Antibody Fv design against 8-oxo-dGTP diphosphatase

The target is 8-oxo-dGTP diphosphatase from Bacillota: MQGYNCIIVYNEKNSRLLFCKRSKAPYLGLYNLVGGKIEQKEDGFEAAYRELEEETGINRTQIILNHMMDFTYYNQNCYVEVYVGYLKENVVLREEAHPLVWMGLGEDFFDRNRFAGEGNIGHMLEQVKCYGVGITKTL

The starting Fv, numbered sequentially along each chain: VH: QVELVQSGAEVKKPGESLKISCKGSGYTSTLEPVGWVRQAPGKGLEWMGIIYTSNSETRYSPSFQGQVTISADKSISTAYLQWSSLKASDTAMYYCATWFSLFPDKEYWGQGTLVTVSS VL: DIALTQPASVSGSPGQSITISCTGTSSDVDLYNDFSWYQQHPGKAPKLMIYDDSKRASGVSNRFSGSKSGNTASLTISGLQAEDEADYYCSSYVSSLESDVFGGGTKLTVL

Predicted starting complex, target first:
């Protein structure tokens, strides 16, 4: 079963969330979280940090990732590991394949016309709020 | 398991109408987009367009705008490709495709529908 | 005329490496987004091999690699095998067309 990750990144002020805007079908302007495949024999935390750095330029010295939850998608024969982290400082992003956007916390993250994942991004963010994952701030 | 099953092969004459189908199973989400790709005999792949079944938004490649109609019936997880008047140049294999919206490499293709238009 | 250009054919011997190019006809590199590569065997639907310029799709051998420089994408197949003999298509989203576009395709022959 192929593993994937989704990485929830809050800015240093804890006021915005990092998204990528995907252009190619099927997305044509939908926002998604940073993430990708967990490679064979790759540790889940290693994969999360690798994907984050590849897509955004954010490295391990700039953020501490916490493993929040897992989802299994039986029909697609895959699973998703969800990570959350807070930037220690303001960073200059390096875009790879997709434009990166900082979005306010007041967006409707359940809106299927704007966000990928059919409402699951909204559910992930509700879990962060409810359980306080990543609240251990070392600022 | 996500699976796309397309309607059977069609043999038609120029000027006839045609509607072919692409039915999804194993994934019942209303946010499942369906794209269409043409491949004329011995030729390459051509992107035709896509429908987002959740809001019925349809986008066409410029080459196919006004040439075909893409539609869907989300109550039965089925997308359609339709011609009002077939031409011999519409002879091709037609594929439908869909995606899992979180991860772009989760891509699923139908088996194809061969449409032959000849006098 | 916005297109993606590929060589019509390439060939190689078993065990060798080959590279297939895919070049946008416009010099505006920002026009082309998100290159993908597809493999198609005769009578079969296309199979996604590479997405997001360089990422391998699930279940694809690490003998396949993708890269991008400017408006040119490249697919490299190392350790060529008989089963790699197929047609290969690049694809990109083209912002001025608001649509995906396929390249013309490349026939790979394994000698």
């Amino acid at each position: 079963m192929q593993g994937y990750n989704c990485i929830i990144v809050y800015n240093e002020k804890n006021s915005r969330l990092l998204f990528c805007k995907r252009s190619k079908a099927p997305y044509l302007g939908l926002y998604n979280l940073v993430g990708g495949k967990i490679e064979q024999k790759e540790d889940g935390f290693e994969a999360a940090y690798r994907e984050l750095e590849e897509e955004t330029g954010i490295n391990r010295t700039q953020i501490i990732l916490n493993h929040m939850m897992d989802f299994t998608y039986y029909n697609q024969n895959c699973y998703v590991e969800v990570y959350v982290g807070y930037l220690k400082e303001n960073v200059v992003l390096r875009e790879e394949a997709h434009p990166l956007v900082w979005m306010g916390l007041g967006e409707d993250f359940f809106d299927r016309n704007r966000f990928a994942g059919e409402g699951n991004i909204g559910h992930m963010l509700e879990q962060v709020k409810c359980y306080g994952v990543g609240i251990t701030k070392t600022l | 398991q996500v699976e796309l099953v397309q309607s059977g092969a069609e043999v038609k004459k120029p000027g006839e109408s045609l509607k072919i189908s692409c039915k999804g199973s194993g994934y019942t989400s209303t946010l499942e987009p369906v794209g269409w790709v043409r491949q004329a005999p011995g030729k390459g792949l051509e992107w035709m367009g896509i429908i987002y079944t959740s809001n019925s938004e349809t986008r066409y490649s410029p080459s196919f705008q006004g040439q075909v109609t893409i539609s869907a019936d989300k109550s039965i997880s089925t997308a359609y490709l339709q011609w009002s008047s077939l031409k011999a140049s519409d002879t091709a294999m037609y594929y439908c495709a869909t995606w899992f919206s979180l991860f772009p490499d989760k891509e699923y293709w139908g088996q194809g529908t061969l449409v032959t238009v000849s006098s | 005329d916005i297109a993606l250009t590929q060589p019509a054919s390439v060939s190689g011997s078993p065990g060798q490496s080959i590279t297939i190019s895919c070049t946008g006809t416009s010099s505006d590199v920002d026009l082309y987004n998100d290159f993908s590569w597809y493999q198609q065997h005769p009578g079969k639907a296309p199979k996604l091999m590479i997405y997001d310029d360089s990422k391998r799709a699930s279940g694809v051998s690490n003998r396949f690699s993708g890269s991008k420089s400017g408006n040119t994408a490249s697919l490299t197949i190392s350790g060529l095998q008989a089963e790699d003999e197929a047609d290969y298509y690049c694809s990109s989203y083209v912002s001025s067309l608001e649509s995906d576009v396929f390249g013309g395709g490349t026939k790979l022959t394994v000698l």

Every structure and binding outcome described here comes from computational prediction, not measurement.

Variant 1. Heavy L31Y, in CDR-H1, leaves predicted affinity essentially unchanged. Neither leucine nor tyrosine keeps a steady contact with the target, so the larger ring seems to have little to offer here. The starting design remains the baseline.

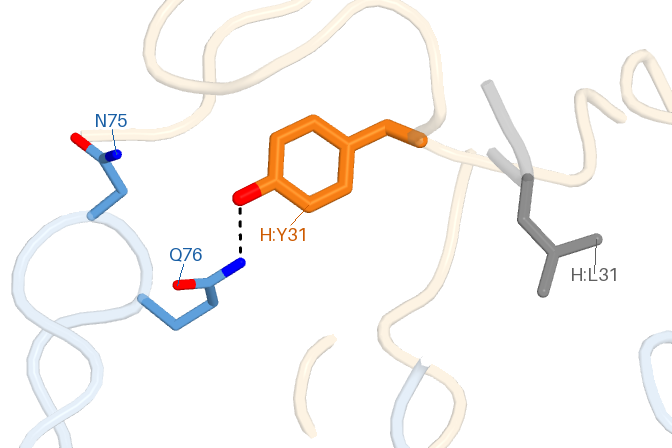
Heavy L31Y is shown with target Asn75 and Gln76, with the old side chain in gray, the new one in orange and target residues in blue. Throughout, dashed lines are the polar contacts of just the one model drawn; the text counts only contacts that most of the models share.

Variant 2. With heavy Y52G in CDR-H2 and heavy L102D in CDR-H3, predicted affinity falls sharply. In the baseline, heavy Tyr52 lies against target Pro26 and Leu28 and hydrogen-bonds to that proline's backbone. Heavy Leu102 rests on target Gly117 and Ile121, with a backbone hydrogen bond to target Asn32. The variant cannot be placed reliably on the target. Losing a ring and putting a charge in a nonpolar site could both be costly, but their effects cannot be separated. Neither mutation is kept.

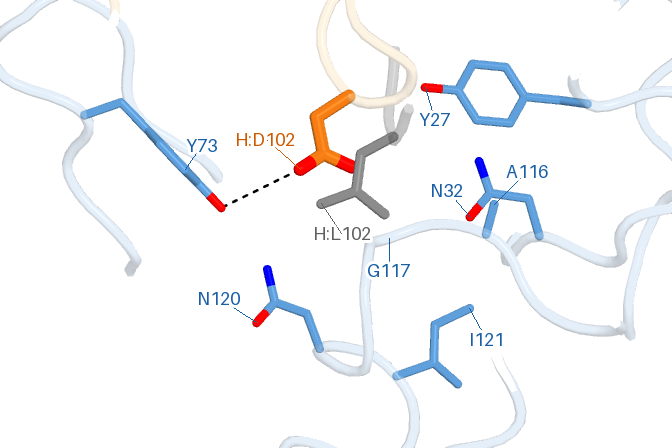
Heavy L102D is shown with target Tyr27, Asn32, Tyr73, Ala116, Gly117, Asn120 and Ile121.

Variant 3. Heavy S101G, in CDR-H3, gives a poorer predicted binder and is dropped. Glycine keeps the backbone hydrogen bond to target Tyr27 but lacks the hydroxyl that bonds to the backbone of target Gly117. That loss, perhaps with added loop flexibility, seems to outweigh a new salt bridge between heavy Glu32 and target Arg112.

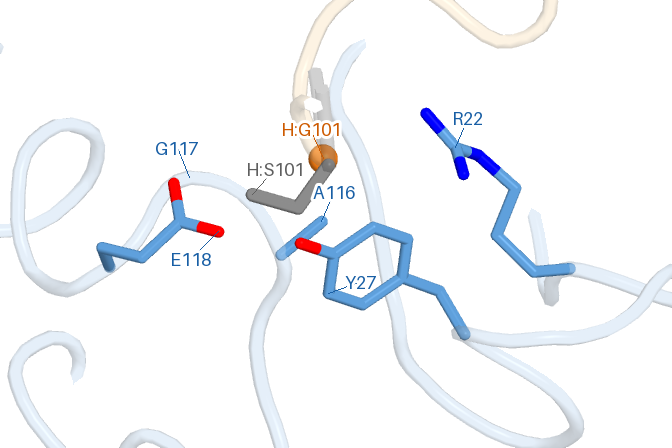
Heavy S101G is shown with target Arg22, Tyr27, Ala116, Gly117 and Glu118.

Variant 4. Heavy S54T in CDR-H2 and light Y93W in CDR-L3 together raise predicted affinity. Heavy position 54 only grazes target Asn113, before and after. Light Trp93 keeps the tyrosine's contacts with target Lys24 and Leu28 and exchanges target Ser23 for Ala25, while heavy Leu102 gains packing against target Tyr73 and Ala116. The broader indole may cover this target loop better, though neither mutation is tested alone. Both enter the baseline.

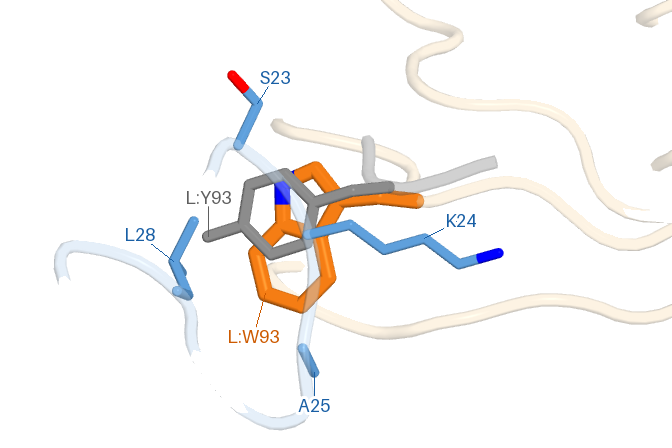
Light Y93W is shown with target Ser23, Lys24, Ala25 and Leu28.

Variant 5. Heavy S101G combined with the reversion light W93Y underperforms badly in silico. Glycine again gives up the hydrogen bond to target Gly117, along with serine's packing against target Tyr27 and Ala116. Light Tyr93 touches target Ser23 in place of Ala25. The drop is steeper than for S101G alone, which suggests that the tryptophan also contributes. The baseline stands.

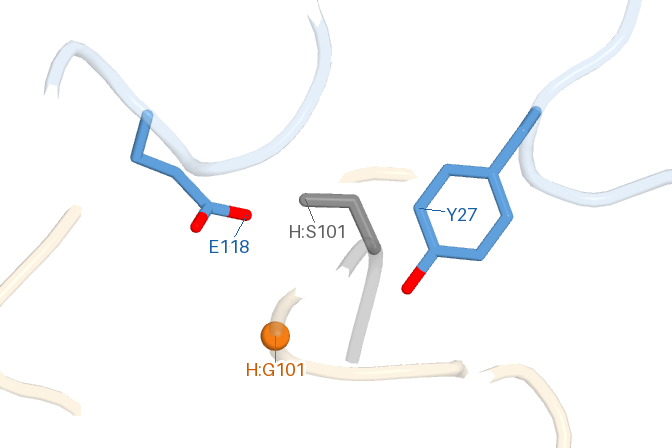
Heavy S101G is shown with target Tyr27 and Glu118.

Variant 6. Heavy K106L, in CDR-H3, is predicted to stabilize the complex. Lysine lies against target Tyr4 and Cys78 and hydrogen-bonds to the backbone of target Gln76, whereas leucine keeps only the packing. This largely nonpolar patch probably suits a hydrocarbon side chain that has no charge to strip of water. Elsewhere, heavy Tyr52 shifts from target Pro26 to Tyr27, and light Asp34 gains a salt bridge to target Lys24. The mutation is carried forward.

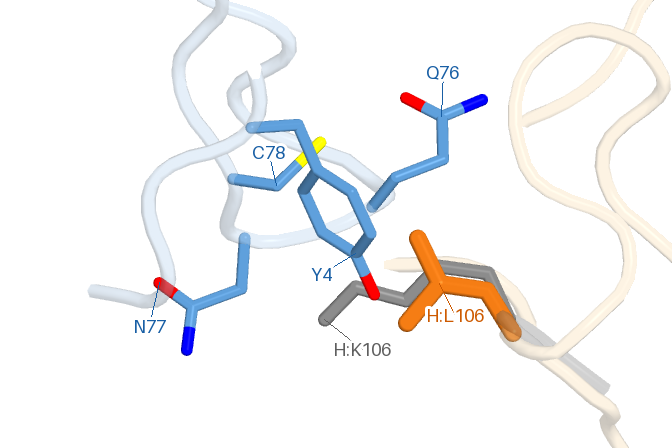
Heavy K106L is shown with target Tyr4, Gln76, Asn77 and Cys78.

Variant 7. Heavy F100I, in CDR-H3, makes a much poorer predicted binder. Phenylalanine spans target Tyr73 and Gln76, but isoleucine reaches only the glutamine. Heavy Tyr52 also slips back to target Pro26. Hydrophobicity alone appears insufficient at heavy position 100, where a shorter, branched side chain loses the contact between rings. The baseline keeps phenylalanine.

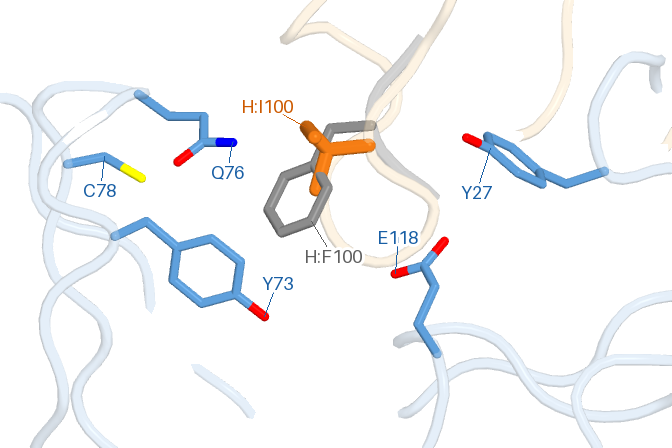
Heavy F100I is shown with target Tyr27, Tyr73, Gln76, Cys78 and Glu118.

Variant 8. With heavy P33A in CDR-H1 and heavy E57D in CDR-H2, predicted affinity rises. Alanine touches target Tyr27 as proline does, and neither acid at heavy position 57 has a lasting contact, so the mutated residues' own contacts do not explain the gain. The loops may settle differently: heavy Trp99 now packs against target Tyr27, heavy Glu32 meets target Glu118, and heavy Thr54 hydrogen-bonds to target Asn113. Both mutations join the baseline, with their separate contributions unknown.

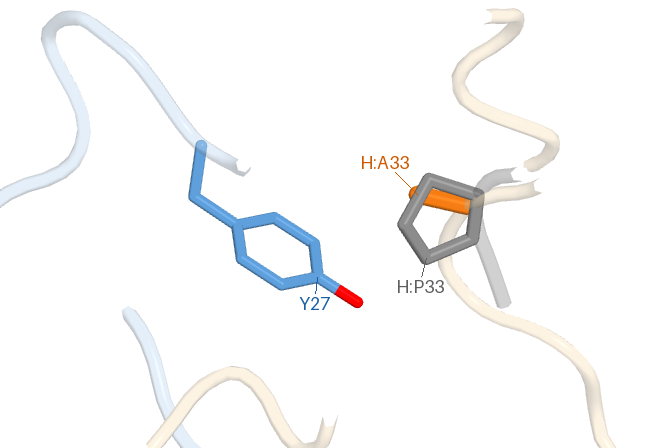
Heavy P33A is shown with target Tyr27.

Variant 9. Heavy Y27T and T28A, both in CDR-H1, perform about as well as the baseline in silico. Heavy Thr27 preserves the tyrosine's packing against target Asn75 and adds a hydrogen bond to it. Heavy Ala28 loses only faint contacts with target Asn75 and Gln76. These changes may be minor or may cancel, and neither is adopted.

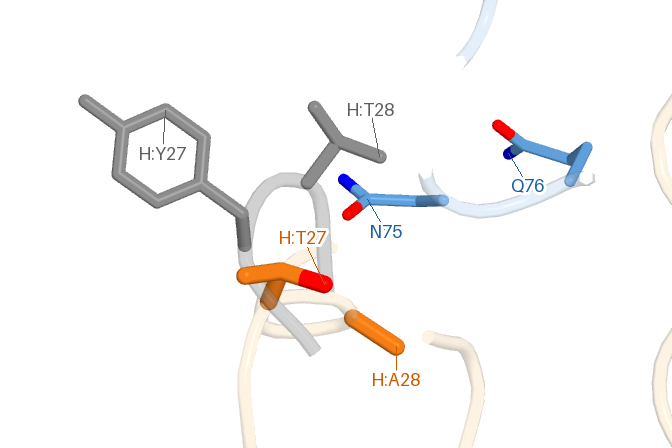
Heavy Y27T and T28A are shown with target Asn75 and Gln76.

Variant 10. Light S58W in CDR-L2 and light W93V in CDR-L3 are together predicted to destabilize the complex. Light Trp58 packs against target Met1 and Gln2, where serine only brushes target Gln2 and Lys37. Light Val93, however, loses target Lys24 and Leu28 and scarcely reaches Ala25. The lost aromatic coverage probably outweighs any gain at the target's N-terminus. Both mutations are discarded.

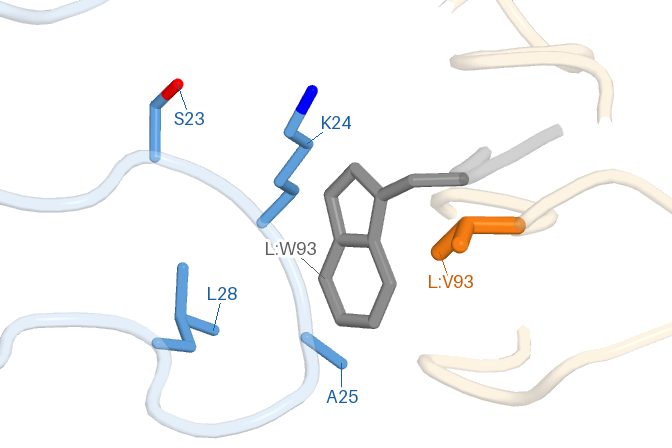
Light W93V is shown with target Ser23, Lys24, Ala25 and Leu28.

Variant 11. Predicted affinity holds steady with heavy Y27N. Asparagine gives up the packing against target Asn75, while heavy Thr30 gains a hydrogen bond to target Glu118. The tyrosine's contact looks dispensable, but the baseline does not change.

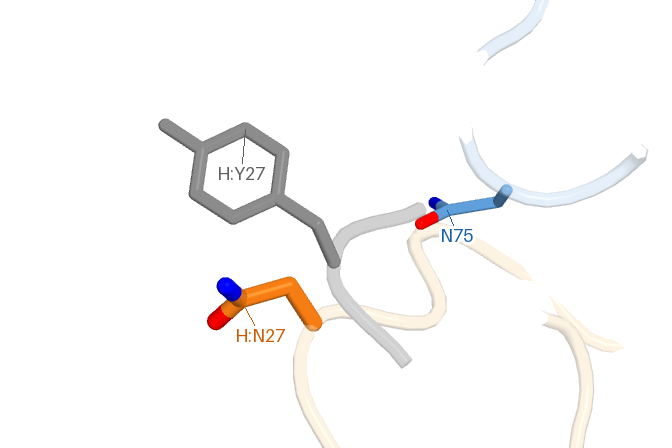
Heavy Y27N is shown with target Asn75.

Variant 12. Heavy T54L is neither a better nor a poorer predicted binder. It trades a hydrogen bond to target Asn113 for packing against target Arg112 and Asn113. The two ways of meeting this polar loop seem about equivalent, and threonine stays.

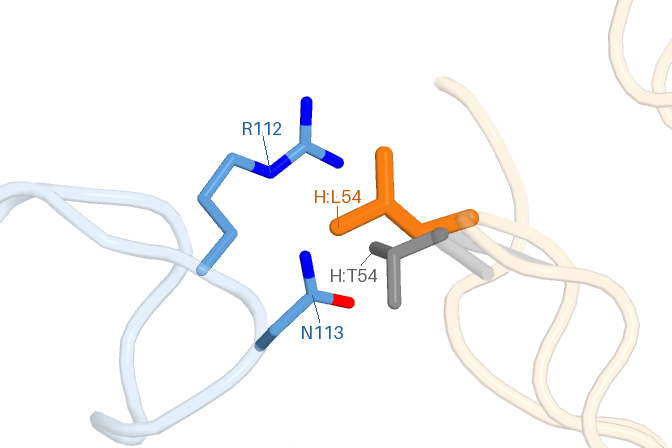
Heavy T54L is shown with target Arg112 and Asn113.

Variant 13. For heavy P104G, in CDR-H3, predicted affinity is far lower. Proline sits against target Arg22 and Tyr27, and without it no dependable binding pose emerges. Glycine removes that packing surface and frees a constrained backbone, which may unsettle the neighboring CDR-H3 contacts too. Proline is retained.

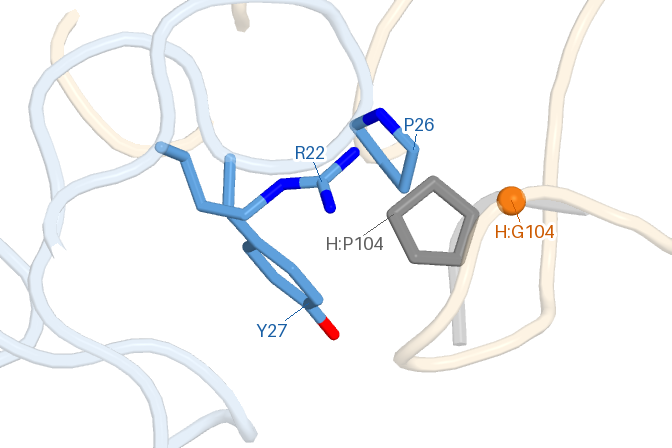
Heavy P104G is shown with target Arg22, Pro26 and Tyr27.

Variant 14. Heavy Y27D with the framework mutation light Y51F makes no clear difference to predicted affinity. The aspartate only skims target Asn75, again suggesting little need for a ring there. Light Phe51 lies against target Lys37 just as tyrosine does, so the hydroxyl appears unnecessary. Neither mutation is carried forward.

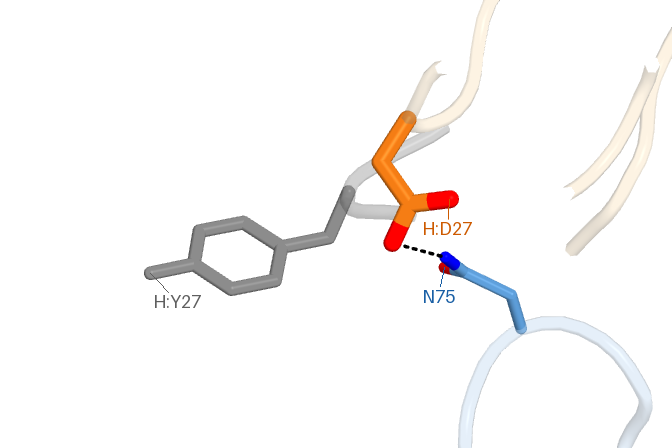
Heavy Y27D is shown with target Asn75.

Variant 15. Heavy F100H with light S58G roughly matches the baseline in silico. Unlike isoleucine, histidine maintains contact with both target Tyr73 and Gln76, which supports a preference for a flat ring. Light position 58 stays at the fringe of target Gln2 and Lys37. Heavy Ser101 shifts its packing from target Tyr27 and Ala116 to Gly117 and Glu118. The baseline is kept.

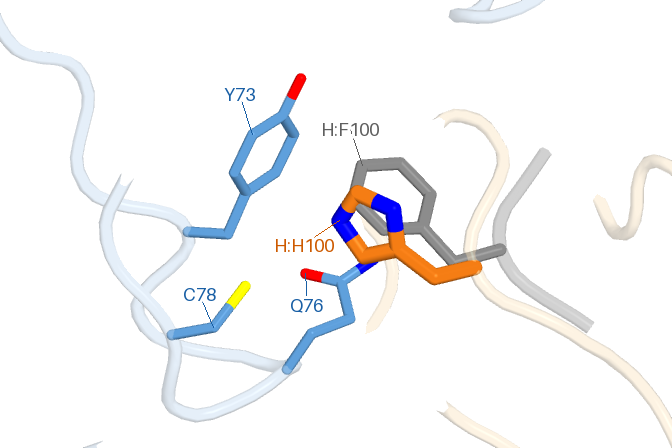
Heavy F100H is shown with target Tyr73, Gln76 and Cys78.

Variant 16. Heavy Y27I leaves predicted affinity about where it is. Isoleucine makes only glancing contact with target Asn75, and the salt bridge from light Asp34 to target Lys24 disappears without evident cost. Neither interaction seems decisive, and the mutation is not adopted.

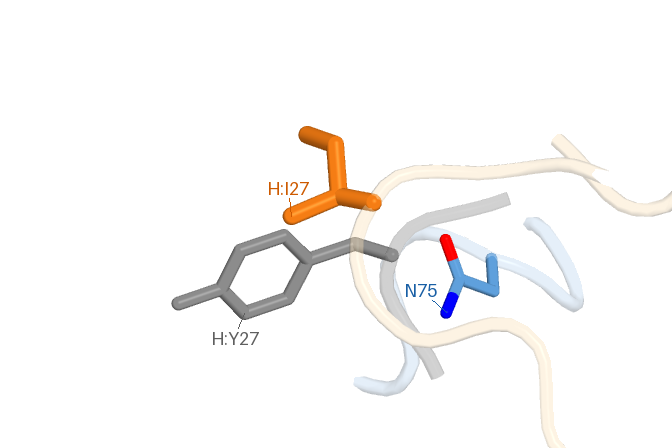
Heavy Y27I is shown with target Asn75.

The best design is variant 8, a far better predicted binder than the starting Fv. It carries heavy P33A, S54T, E57D and K106L, plus light Y93W, and its interface is modelled with confidence.

Its sequence: VH: QVELVQSGAEVKKPGESLKISCKGSGYTSTLEAVGWVRQAPGKGLEWMGIIYTTNSDTRYSPSFQGQVTISADKSISTAYLQWSSLKASDTAMYYCATWFSLFPDLEYWGQGTLVTVSS VL: DIALTQPASVSGSPGQSITISCTGTSSDVDLYNDFSWYQQHPGKAPKLMIYDDSKRASGVSNRFSGSKSGNTASLTISGLQAEDEADYYCSSWVSSLESDVFGGGTKLTVL

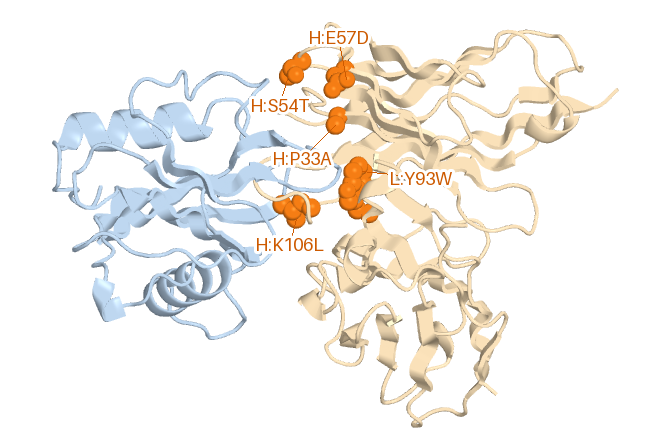
The final complex is shown with the target in pale blue, the binder in pale orange and the side chains that differ from the start as orange spheres.

The predictions favor an interface centered on a largely nonpolar CDR-H3. On the heavy chain, they favor a ring at position 100 against target Tyr73 and Gln76, serine at 101 to bond with the backbone of target Gly117, proline at 104 against target Arg22 and Tyr27, and leucine over lysine at 106 against target Tyr4 and Cys78. Heavy Leu102 also looks worth preserving, although it is changed only alongside heavy Tyr52. Heavy Trp99, Phe103 and Asp105 contact the target but remain untested.

Around this core, the predictions favor aromatic coverage of the target loop from Lys24 to Leu28, supplied by light Trp93 and heavy Tyr52. They also favor heavy Ala33 and Asp57 as a pair. Heavy positions 27 and 31 tolerate the substitutions tried without predicted gain, as does heavy 54 when leucine replaces threonine. The changes to avoid are glycine at heavy 101 or 104 and isoleucine at heavy 100. On the weaker evidence of paired mutations, the predictions also disfavor aspartate at heavy 102 and small side chains at heavy 52 or light 93.